Side-chain swaps in an antibody Fv against a helix-turn-helix regulator

The target was a helix-turn-helix transcriptional regulator from Pseudomonadota: MELLIFAHNFKQARLNAGLTQTDITKRIGISQAYVSDVERAVVDPSLTHMALLARIVGKPLHELLKPSPTLKSSPTK

The starting binder was an antibody Fv: VH: QVQLVQSGSELKKPGASVKVSCKASEYSPLYPWINWVKQAPGQGFEWMGWIFIDLSKTTYAQGFTGRFVFSLDTSVSTAYLQISSLKAEDTATYYCANEYQQYLAYWGQGTTVTVSS VL: DVVMTQTPPSLPVNPGEPASISCRSSQSLLRSLGLNFLHWYLQKPGQSPQLLIYKASNRASGVPDRFSGSGSGTDFTLKISWVEAEDVGVYFCSQGVKEPFTFGGGTKLEIK

Structure prediction before any mutation:
């Protein structure tokens, strides 16, 4: 639930915002390997890190934790 | 809708300090990046950097790494720009702005700092 | 730093006429999903800047549809399909790809 849901939703939110993994790492100082591992569901990010990543891509954390009926997501109108 | 209200304009002498406040009308989880921008009289904009609310982490553009300090008081939803050892070249209008996805979505009304002998 | 070159510096226009402002960047502003991190702001006389267009072509909330943005990579255009008196002010382009975020020199739109 948690690992796969956040990984998919975060990656989609990042791509929809036009941000690279490097954009995230350069600004905040977290490693690109960690962001990649989160997006590939290889690591289980802490609540603090999930909240931080959500704010970086401009989404409330609860939206990134909701199961998606599809892999598509749209920006909030 | 976020509304940013800045403190009033200031007249200062060289060598003094000034602290500009930038108060948000409401908390928004979408706008954790507070950017600061300088506009000298009759000129364009010069990006000064940002403060990231969640970590109080700051970045300063080159040219603003010495006498300029960004800070926060989250209990009153207020960001601050402090400029020490004021010089005549610091005379400008200073804006705070909420950044969303690397663009400046909402701007404060500006605070004019005038430095003269 | 990414240099933003904006033309013209001054743009006198009769009311009802179209207007066009060009912005060129020294580096590509194109990102993933075809998004360009080029933004347009308007500073009306005596006011703070307000966002007009984000990511090259998206109108900010409340911006009339007579404003449109286009372009990709390094060449961008802001168009006003017909100018109204309330459009007077200085228009700035800005890039959000690379820190420091940089601005064009501005275009002062005036009514003839």
């Amino acid at each position: 639930m948690e690992l796969l849901i956040f990984a998919h939703n975060f990656k989609q939110a990042r791509l929809n915002a036009g941000l690279t993994q490097t954009d995230i790492t350069k600004r905040i100082g977290i490693s690109q390997a960690y962001v990649s591992d989160v997006e590939r569901a290889v690591v289980d990010p802490s609540l603090t890190h999930m909240a931080l990543l959500a704010r970086i891509v401009g989404k409330p954390l609860h939206e990134l934790l909701k199961p998606s009926p599809t892999l598509k997501s749209s920006p909030t109108k | 809708q976020v509304q940013l209200v800045q403190s009033g304009s200031e007249l200062k002498k060289p060598g003094a300090s000034v602290k500009v406040s930038c108060k948000a009308s409401e908390y928004s989880p979408l706008y954790p990046w507070i950017n600061w921008v300088k506009q000298a009289p009759g000129q364009g904009f010069e990006w000064m950097g940002w403060i990231f609310i969640d970590l109080s982490k700051t970045t300063y553009a080159q040219g603003f790494t010495g006498r300029f300090v960004f800070s926060l008081d989250t209990s009153v939803s207020t960001a601050y720009l402090q400029i020490s050892s004021l010089k005549a070249e610091d005379t400008a209008t200073y804006y705070c702005a909420n950044e969303y996805q690397q663009y400046l979505a909402y701007w404060g009304q500006g605070t004019t700092v005038t430095v003269s002998s | 730093d990414v240099v933003m070159t904006q033309t013209p510096p001054s743009l006198p226009v009769n009311p009802g006429e179209p207007a066009s402002i060009s912005c060129r960047s020294s580096q590509s502003l194109l990102r993933s999903l075809g998004l360009n991190f080029l933004h347009w702001y308007l500073q009306k006389p005596g006011q703070s800047p307000q966002l007009l267009i984000y990511k090259a072509s998206n109108r900010a909330s409340g911006v009339p549809d007579r404003f449109s943005g286009s372009g990709s990579g390094t060449d961008f255009t802001l168009k006003i399909s017909w100018v109204e008196a309330e459009d007077v002010g200085v228009y700035f382009c800005s890039q959000g790809v690379k820190e420091p975020f940089t601005f064009g020199g501005g275009t002062k739109l005036e009514i003839k």

The site spanned the target's helical residues Leu15 to Ala17, Asp23, Lys26 to Ile28, Leu52 and Arg55 to Val57, together with loop residues Gly18 to Thr20, Gly29 and Gly58. It offered a mixture of hydrophobic side chains, charges and exposed backbone.

Below, binder residues carry the label VH or VL, and unlabelled residues belong to the target. Numbering is sequential along each chain and follows no antibody scheme. All structures and outcomes here are model-based predictions, untested by experiment. Each trial was built on the current lead, the best design so far, which at first was the starting Fv.

Trial 1 combined VH p.Phe52Leu with VL p.Arg31Gly. The phenylalanine had rested against Ile28, Leu52 and Ile56, and the arginine had formed a salt bridge with Asp23. The swaps were predicted to leave the binder about as potent as the current lead and were not kept. VH Leu52 reached only Ile28 and VL Gly31 had no steady partner, but VH Asp54 and VH Tyr100 gained contacts that may have offset the losses.

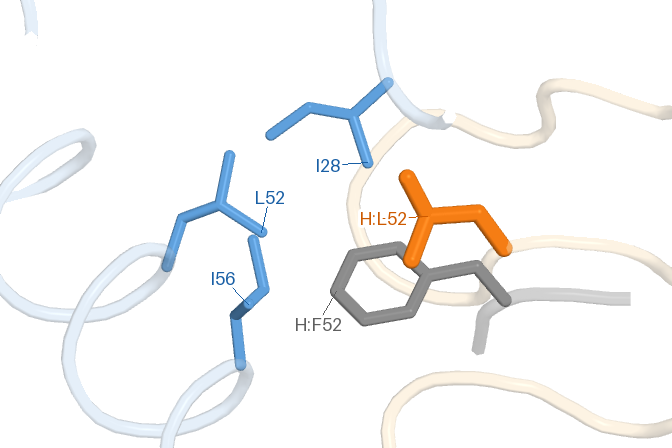
VH p.Phe52Leu, with the old side chain in gray, the new one in orange, and target residues Ile28, Leu52 and Ile56 in blue. Dashes in these pictures mark polar contacts in a single prediction; the discussion ignores those that don't recur across predictions.

Trial 2 paired VH p.Gln101Tyr with VL p.Glu99Tyr. The glutamine had touched Ala17, and the glutamate had formed a salt bridge with Arg27. The variant's predicted affinity was lower, and it was dropped. It could not be placed reliably on the target, so its contacts were unknown. Lost charge pairing and the bulk of the new rings were both plausible causes.

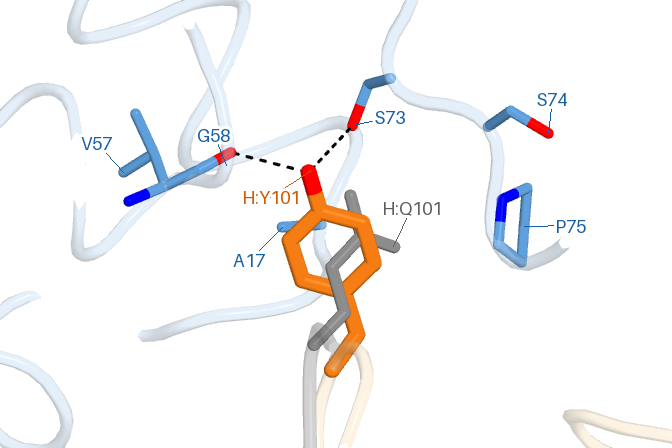
VH p.Gln101Tyr with target residues Ala17, Val57, Gly58 and Ser73 to Pro75.

Trial 3 made VH p.Leu55Trp, replacing a side chain that lay against the target's Leu52. With this swap, the modelled binder appeared to bind less tightly, and the current lead stood. No dependable binding arrangement emerged, though one possibility is that an indole ring needed more room than this spot offered.

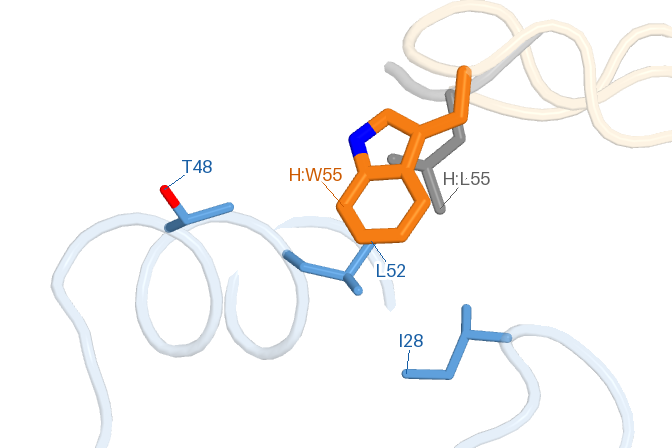
VH p.Leu55Trp with target residues Ile28, Thr48 and Leu52.

Trial 4 made VH p.Trp33Phe, where the tryptophan had contacted Arg27, Ile28 and Ile56. The prediction marked this as a likely improvement, and it became the current lead. VH Phe33 kept Arg27 and Ile56 while giving up Ile28. Elsewhere, VH Asp54 reached Leu52, VH Gln101 hydrogen-bonded to the Val57 backbone, and VL Arg31 met Thr20. A smaller, wholly nonpolar ring may have let the surrounding loops settle closer.

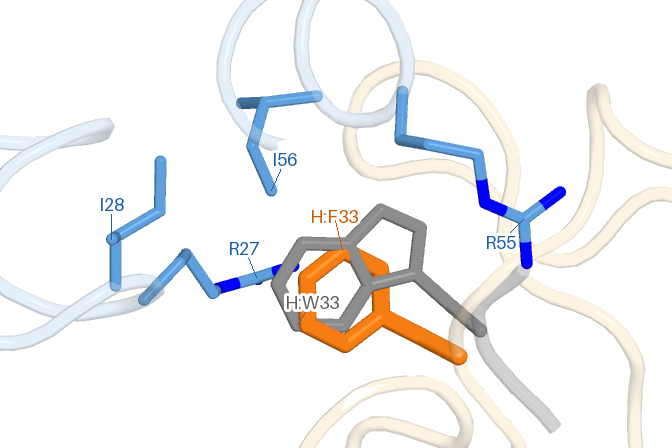
VH p.Trp33Phe with target residues Arg27, Ile28, Arg55 and Ile56.

Trial 5 made VH p.Gln101Leu. The glutamine had touched Ala17 and hydrogen-bonded to the Val57 backbone. Predicted binding after the swap was far better than that of the current lead, so it was carried forward. VH Leu101 nestled against Ala17 and Val57. Matching these nonpolar neighbours with an aliphatic side chain probably outweighed the lost hydrogen bond, even though VH Ser28 also lost its backbone bond to Arg55 and VH Leu30 left Gly58.

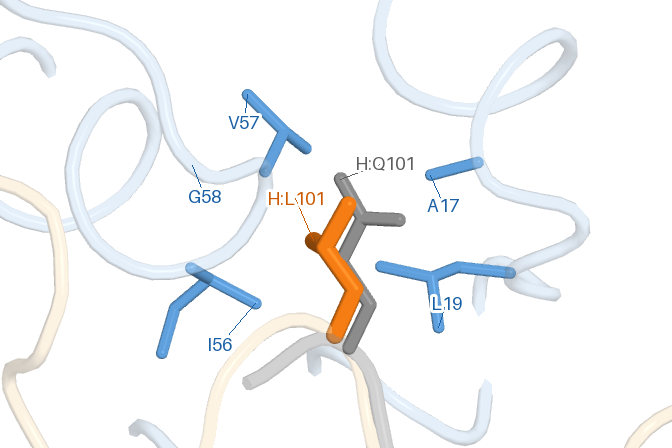
VH p.Gln101Leu with target residues Ala17, Leu19 and Ile56 to Gly58.

Trial 6 made VH p.Ala105Leu, at a position with no lasting target contact. The model suggested that the binder might well bind just as before, and the alanine stayed. The leucine found no partner either, which probably explained its small effect. VH Leu30 gained contact with Gly58 to Pro60, while VH Lys57 came away from Arg27.

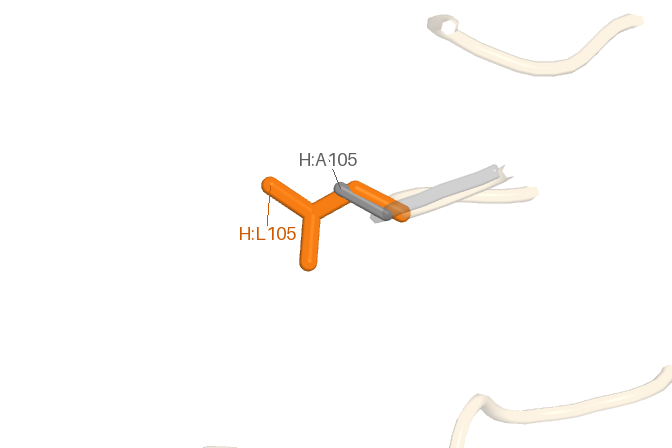
VH p.Ala105Leu, with no target residue near enough to be drawn.

Trial 7 made VH p.Phe33Tyr, adding a hydroxyl to the ring that lay on Arg27 and Ile56. This was predicted to render the binder far less potent, and the phenylalanine was retained. VH Tyr33 held Arg27 but lost Ile56, although VH Phe52 picked up Ile28. Since the larger tryptophan had reached Ile56, size alone was a poor explanation. More likely, a polar ring tip was unwelcome beside the hydrophobic isoleucine.

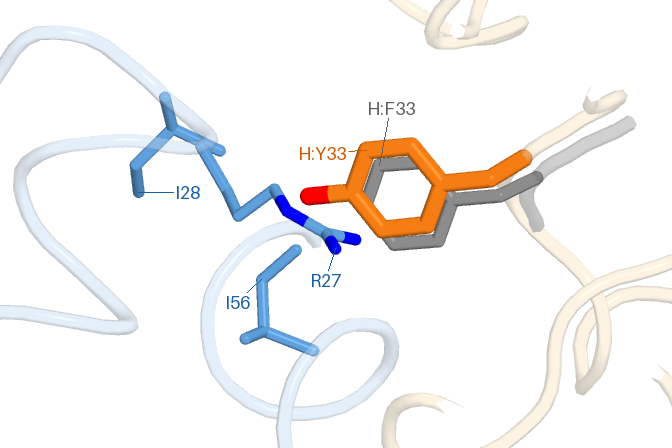
VH p.Phe33Tyr with target residues Arg27, Ile28 and Ile56.

Trial 8 combined VL p.Leu33Ile with VL p.Glu99Asn. The leucine had touched Leu15, and the glutamate had paired with Arg27. Computed affinity was far lower than the current lead's, and both swaps were discarded. VL Ile33 shifted to Asn16, VL Asn99 made no steady contact, and VH Lys57 moved from Arg27 to Ile28. Removing a charge beside Arg27 could have been costly, but so could leaving Leu15.

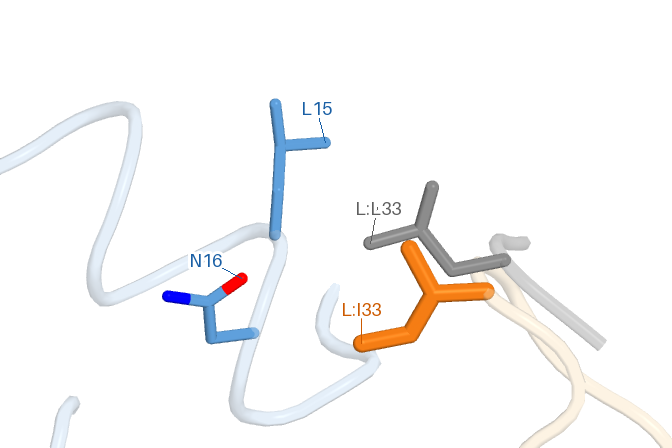
VL p.Leu33Ile with target residues Leu15 and Asn16.

Trial 9 joined VH p.Pro29Leu to VL p.Lys98Gly. The proline's backbone had hydrogen-bonded to Arg55, whereas the lysine had no regular target partner. With both swaps, the modelled binder appeared to bind more tightly and became the current lead. VH Leu29 kept the backbone bond, VH Leu30 added its own to Arg55, and VL Gly98 remained out of contact. Altered loop flexibility may have helped, but neither swap could be credited alone.

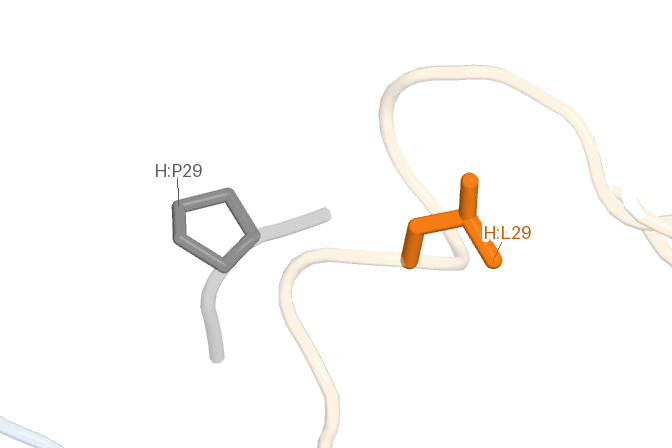
VH p.Pro29Leu, with the old binder laid onto the new pose and no target residue near enough to be drawn.

Trial 10 paired VH p.Leu30Arg with VL p.Phe101Tyr. The leucine had bonded to Arg55 through its backbone, and the phenylalanine had only grazed Arg27. By prediction this was likely a wash, and neither swap was adopted. VH Arg30 preserved the backbone bond, VL Tyr101 hydrogen-bonded to Arg27, and VH Phe52 and VH Leu55 reached Ile28. The new bond may only have repaid the cost of taking polar groups out of water.

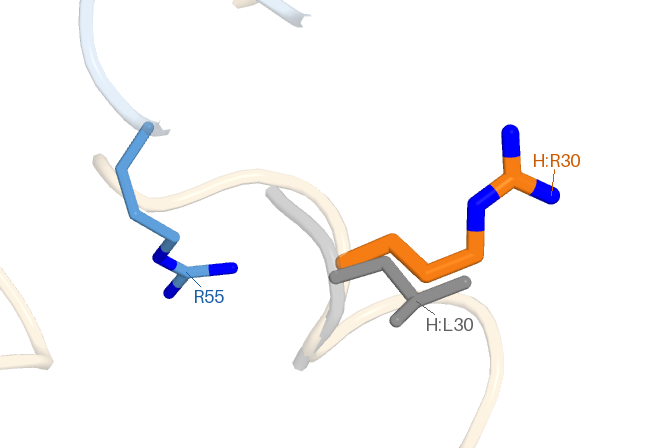
VH p.Leu30Arg with target residue Arg55.

Trial 11 combined VH p.Trp50Tyr with VH p.Ile53Ser. The tryptophan had lain against Arg27, and the isoleucine had brushed Arg55. Predicted binding afterwards was far worse than that of the current lead, which stayed in place. Both new residues kept those contacts, but VH Leu30 lost its backbone bond to Arg55. The smaller ring may have covered Arg27 less well, or serine may have given the loop less support.

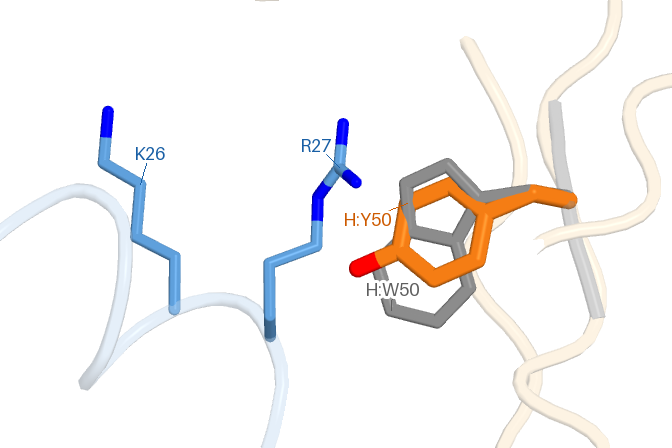
VH p.Trp50Tyr with target residues Lys26 and Arg27.

Trial 12 brought together VH p.Leu30Arg and VH p.Ala105Leu. The first position had a backbone bond to Arg55, and the second had no steady contact. The prediction was that the binder might well bind as avidly as before, so the current lead was unchanged. The Arg55 bond persisted, while VH Leu105, VH Tyr31 and VH Tyr100 engaged Ser74 or Pro75. These lie near the target's C-terminus, where a possibly mobile tail may offer little reward.

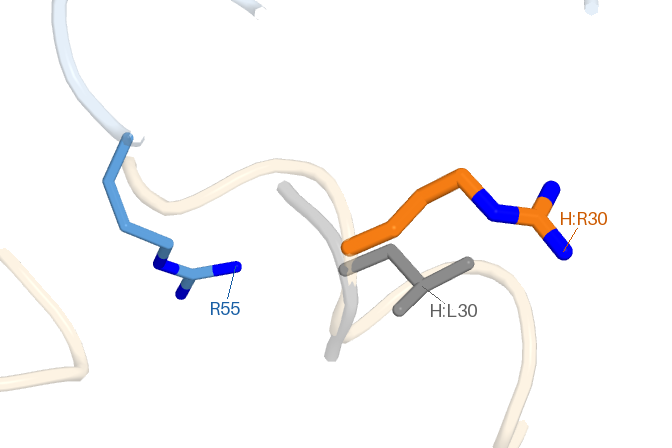
VH p.Leu30Arg with target residue Arg55.

Trial 13 paired VL p.Arg31Tyr with VL p.Glu99Asp. The arginine had bonded to the Gly18 backbone, touched Thr20 and formed a salt bridge with Asp23, while the glutamate had paired with Arg27. The swaps were predicted to render the binder far less potent and were rejected. The modelled complex was too uncertain to yield contacts. Aspartate keeps the charge but may have fallen short of Arg27. Alternatively, tyrosine may have crowded a position where glycine had been tolerated in trial 1.

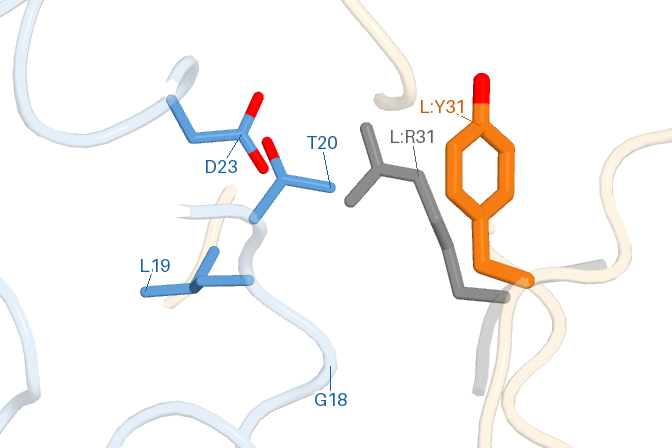
VL p.Arg31Tyr, with the variant laid onto the earlier design's pose beside target residues Gly18, Leu19, Thr20 and Asp23.

Trial 14 made VH p.Tyr100Leu. The tyrosine had rested on Gly58 and hydrogen-bonded to its backbone. The variant's computed affinity was similar, and the tyrosine stayed. VH Leu100 still covered Gly58 without the bond, suggesting that nonpolar contact sufficed there. The salt bridge from VL Glu99 to Arg27 also disappeared, a caution against blaming earlier setbacks on that bridge alone.

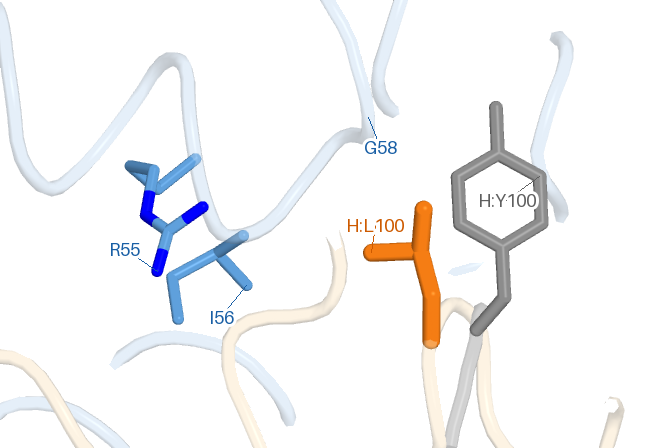
VH p.Tyr100Leu with target residues Arg55, Ile56 and Gly58.

Trial 15 made VL p.Phe101Tyr by itself, at the ring that skimmed Arg27. The modelled binder appeared to bind about as tightly, and the swap was set aside. As in trial 10, the tyrosine hydrogen-bonded to Arg27, and VH Phe52 and VH Leu55 met Ile28. With acidic partners already around it, Arg27 perhaps had little to gain from another polar group.

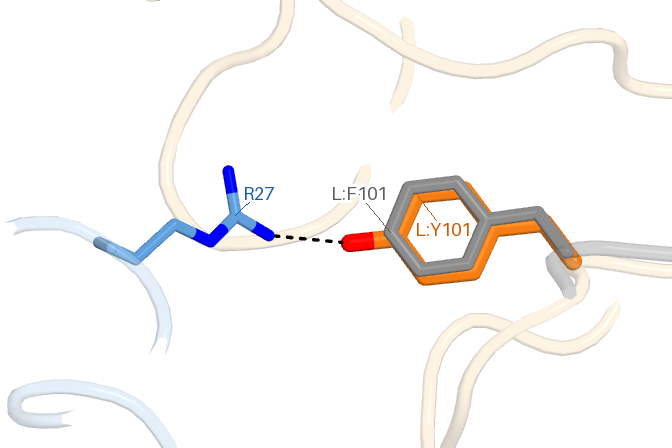
VL p.Phe101Tyr with target residue Arg27.

Trial 16 combined VL p.Leu35Thr with VL p.Phe37Tyr. The leucine had lightly touched the stretch from Leu15 to Gly18, and the phenylalanine had pressed against Gly18 and Leu19. The prediction made this likely a large setback, and neither swap was kept. VL Thr35 merely brushed Gly18, while VL Tyr37 traded its packing for a hydrogen bond to the Gly18 backbone. VH Gln102 also lost Leu19, and VH Lys57 lost Lys26 and Arg27. Together, the more polar side chains probably disturbed a close nonpolar fit over this loop.

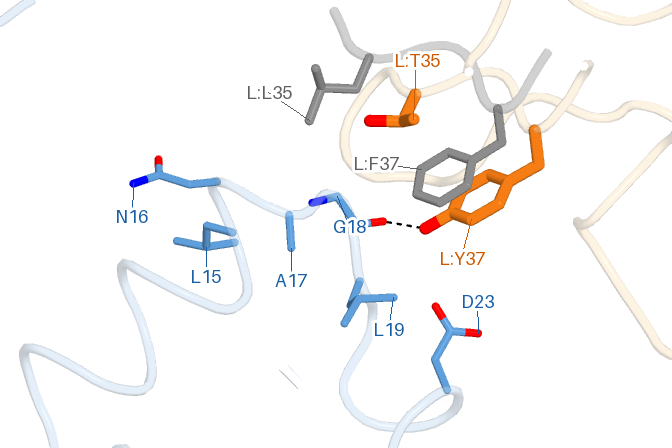
VL p.Phe37Tyr and VL p.Leu35Thr with target residues Leu15 to Leu19 and Asp23.

Trial 17 made VH p.Leu30Arg alone, where the leucine's backbone had bonded to Arg55. Predicted binding was on par with that of the current lead, which was retained. VH Arg30 only grazed Arg55, while VL Ser32 gained a hydrogen bond to the Leu15 backbone. Taken with trials 10 and 12, this suggested that the side chain here mattered little.

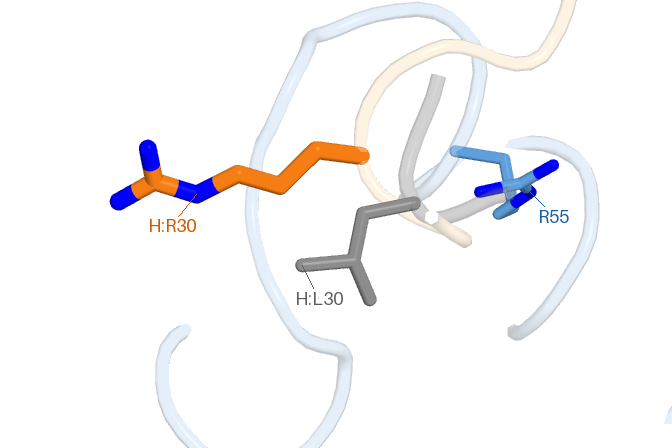
VH p.Leu30Arg with target residue Arg55.

The best design overall came from trial 9 and carried VH p.Pro29Leu, VH p.Trp33Phe, VH p.Gln101Leu and VL p.Lys98Gly. It was predicted to bind far better than the starting Fv, through a confidently modelled interface.

Its sequence was: VH: QVQLVQSGSELKKPGASVKVSCKASEYSLLYPFINWVKQAPGQGFEWMGWIFIDLSKTTYAQGFTGRFVFSLDTSVSTAYLQISSLKAEDTATYYCANEYLQYLAYWGQGTTVTVSS VL: DVVMTQTPPSLPVNPGEPASISCRSSQSLLRSLGLNFLHWYLQKPGQSPQLLIYKASNRASGVPDRFSGSGSGTDFTLKISWVEAEDVGVYFCSQGVGEPFTFGGGTKLEIK

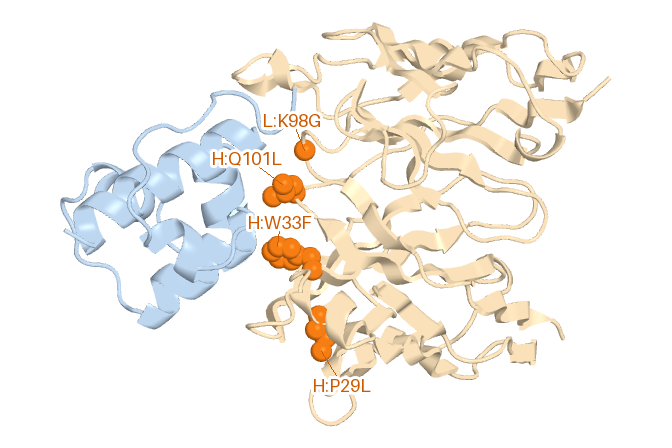
The whole final complex, with the target in pale blue, the binder in pale orange and the side chains that differ from the start as orange spheres.

The predictions favored well-fitted nonpolar side chains on this target's hydrophobic patches. The clearest cases were leucine at VH 101, against Ala17 and Val57, and phenylalanine at VH 33, against Arg27 and Ile56. Leucine was also preferred to tryptophan at VH 55. Paired swaps gave less direct support for keeping VH Trp50 on Arg27, VH Ile53 near Arg55, and VL Leu33, VL Leu35 and VL Phe37 along Leu15 to Leu19.

Around that core, the favored design met the target's charges with opposite ones. VH Glu99 and VL Glu99 paired with Arg27, VL Arg31 with Asp23, and VH Asp54 with Arg55, which also bonded to the backbones of VH Leu29 and VH Leu30. Glutamate looked the safest choice at VL 99, although it was never swapped alone, and the two VH acids went untested. The predictions argued against a hydroxyl at VH 33, extra bulk at VH 55 and making VL 35 and VL 37 more polar together. They gave little reward for a further hydrogen bond to Arg27 or for reaching toward the target's tail.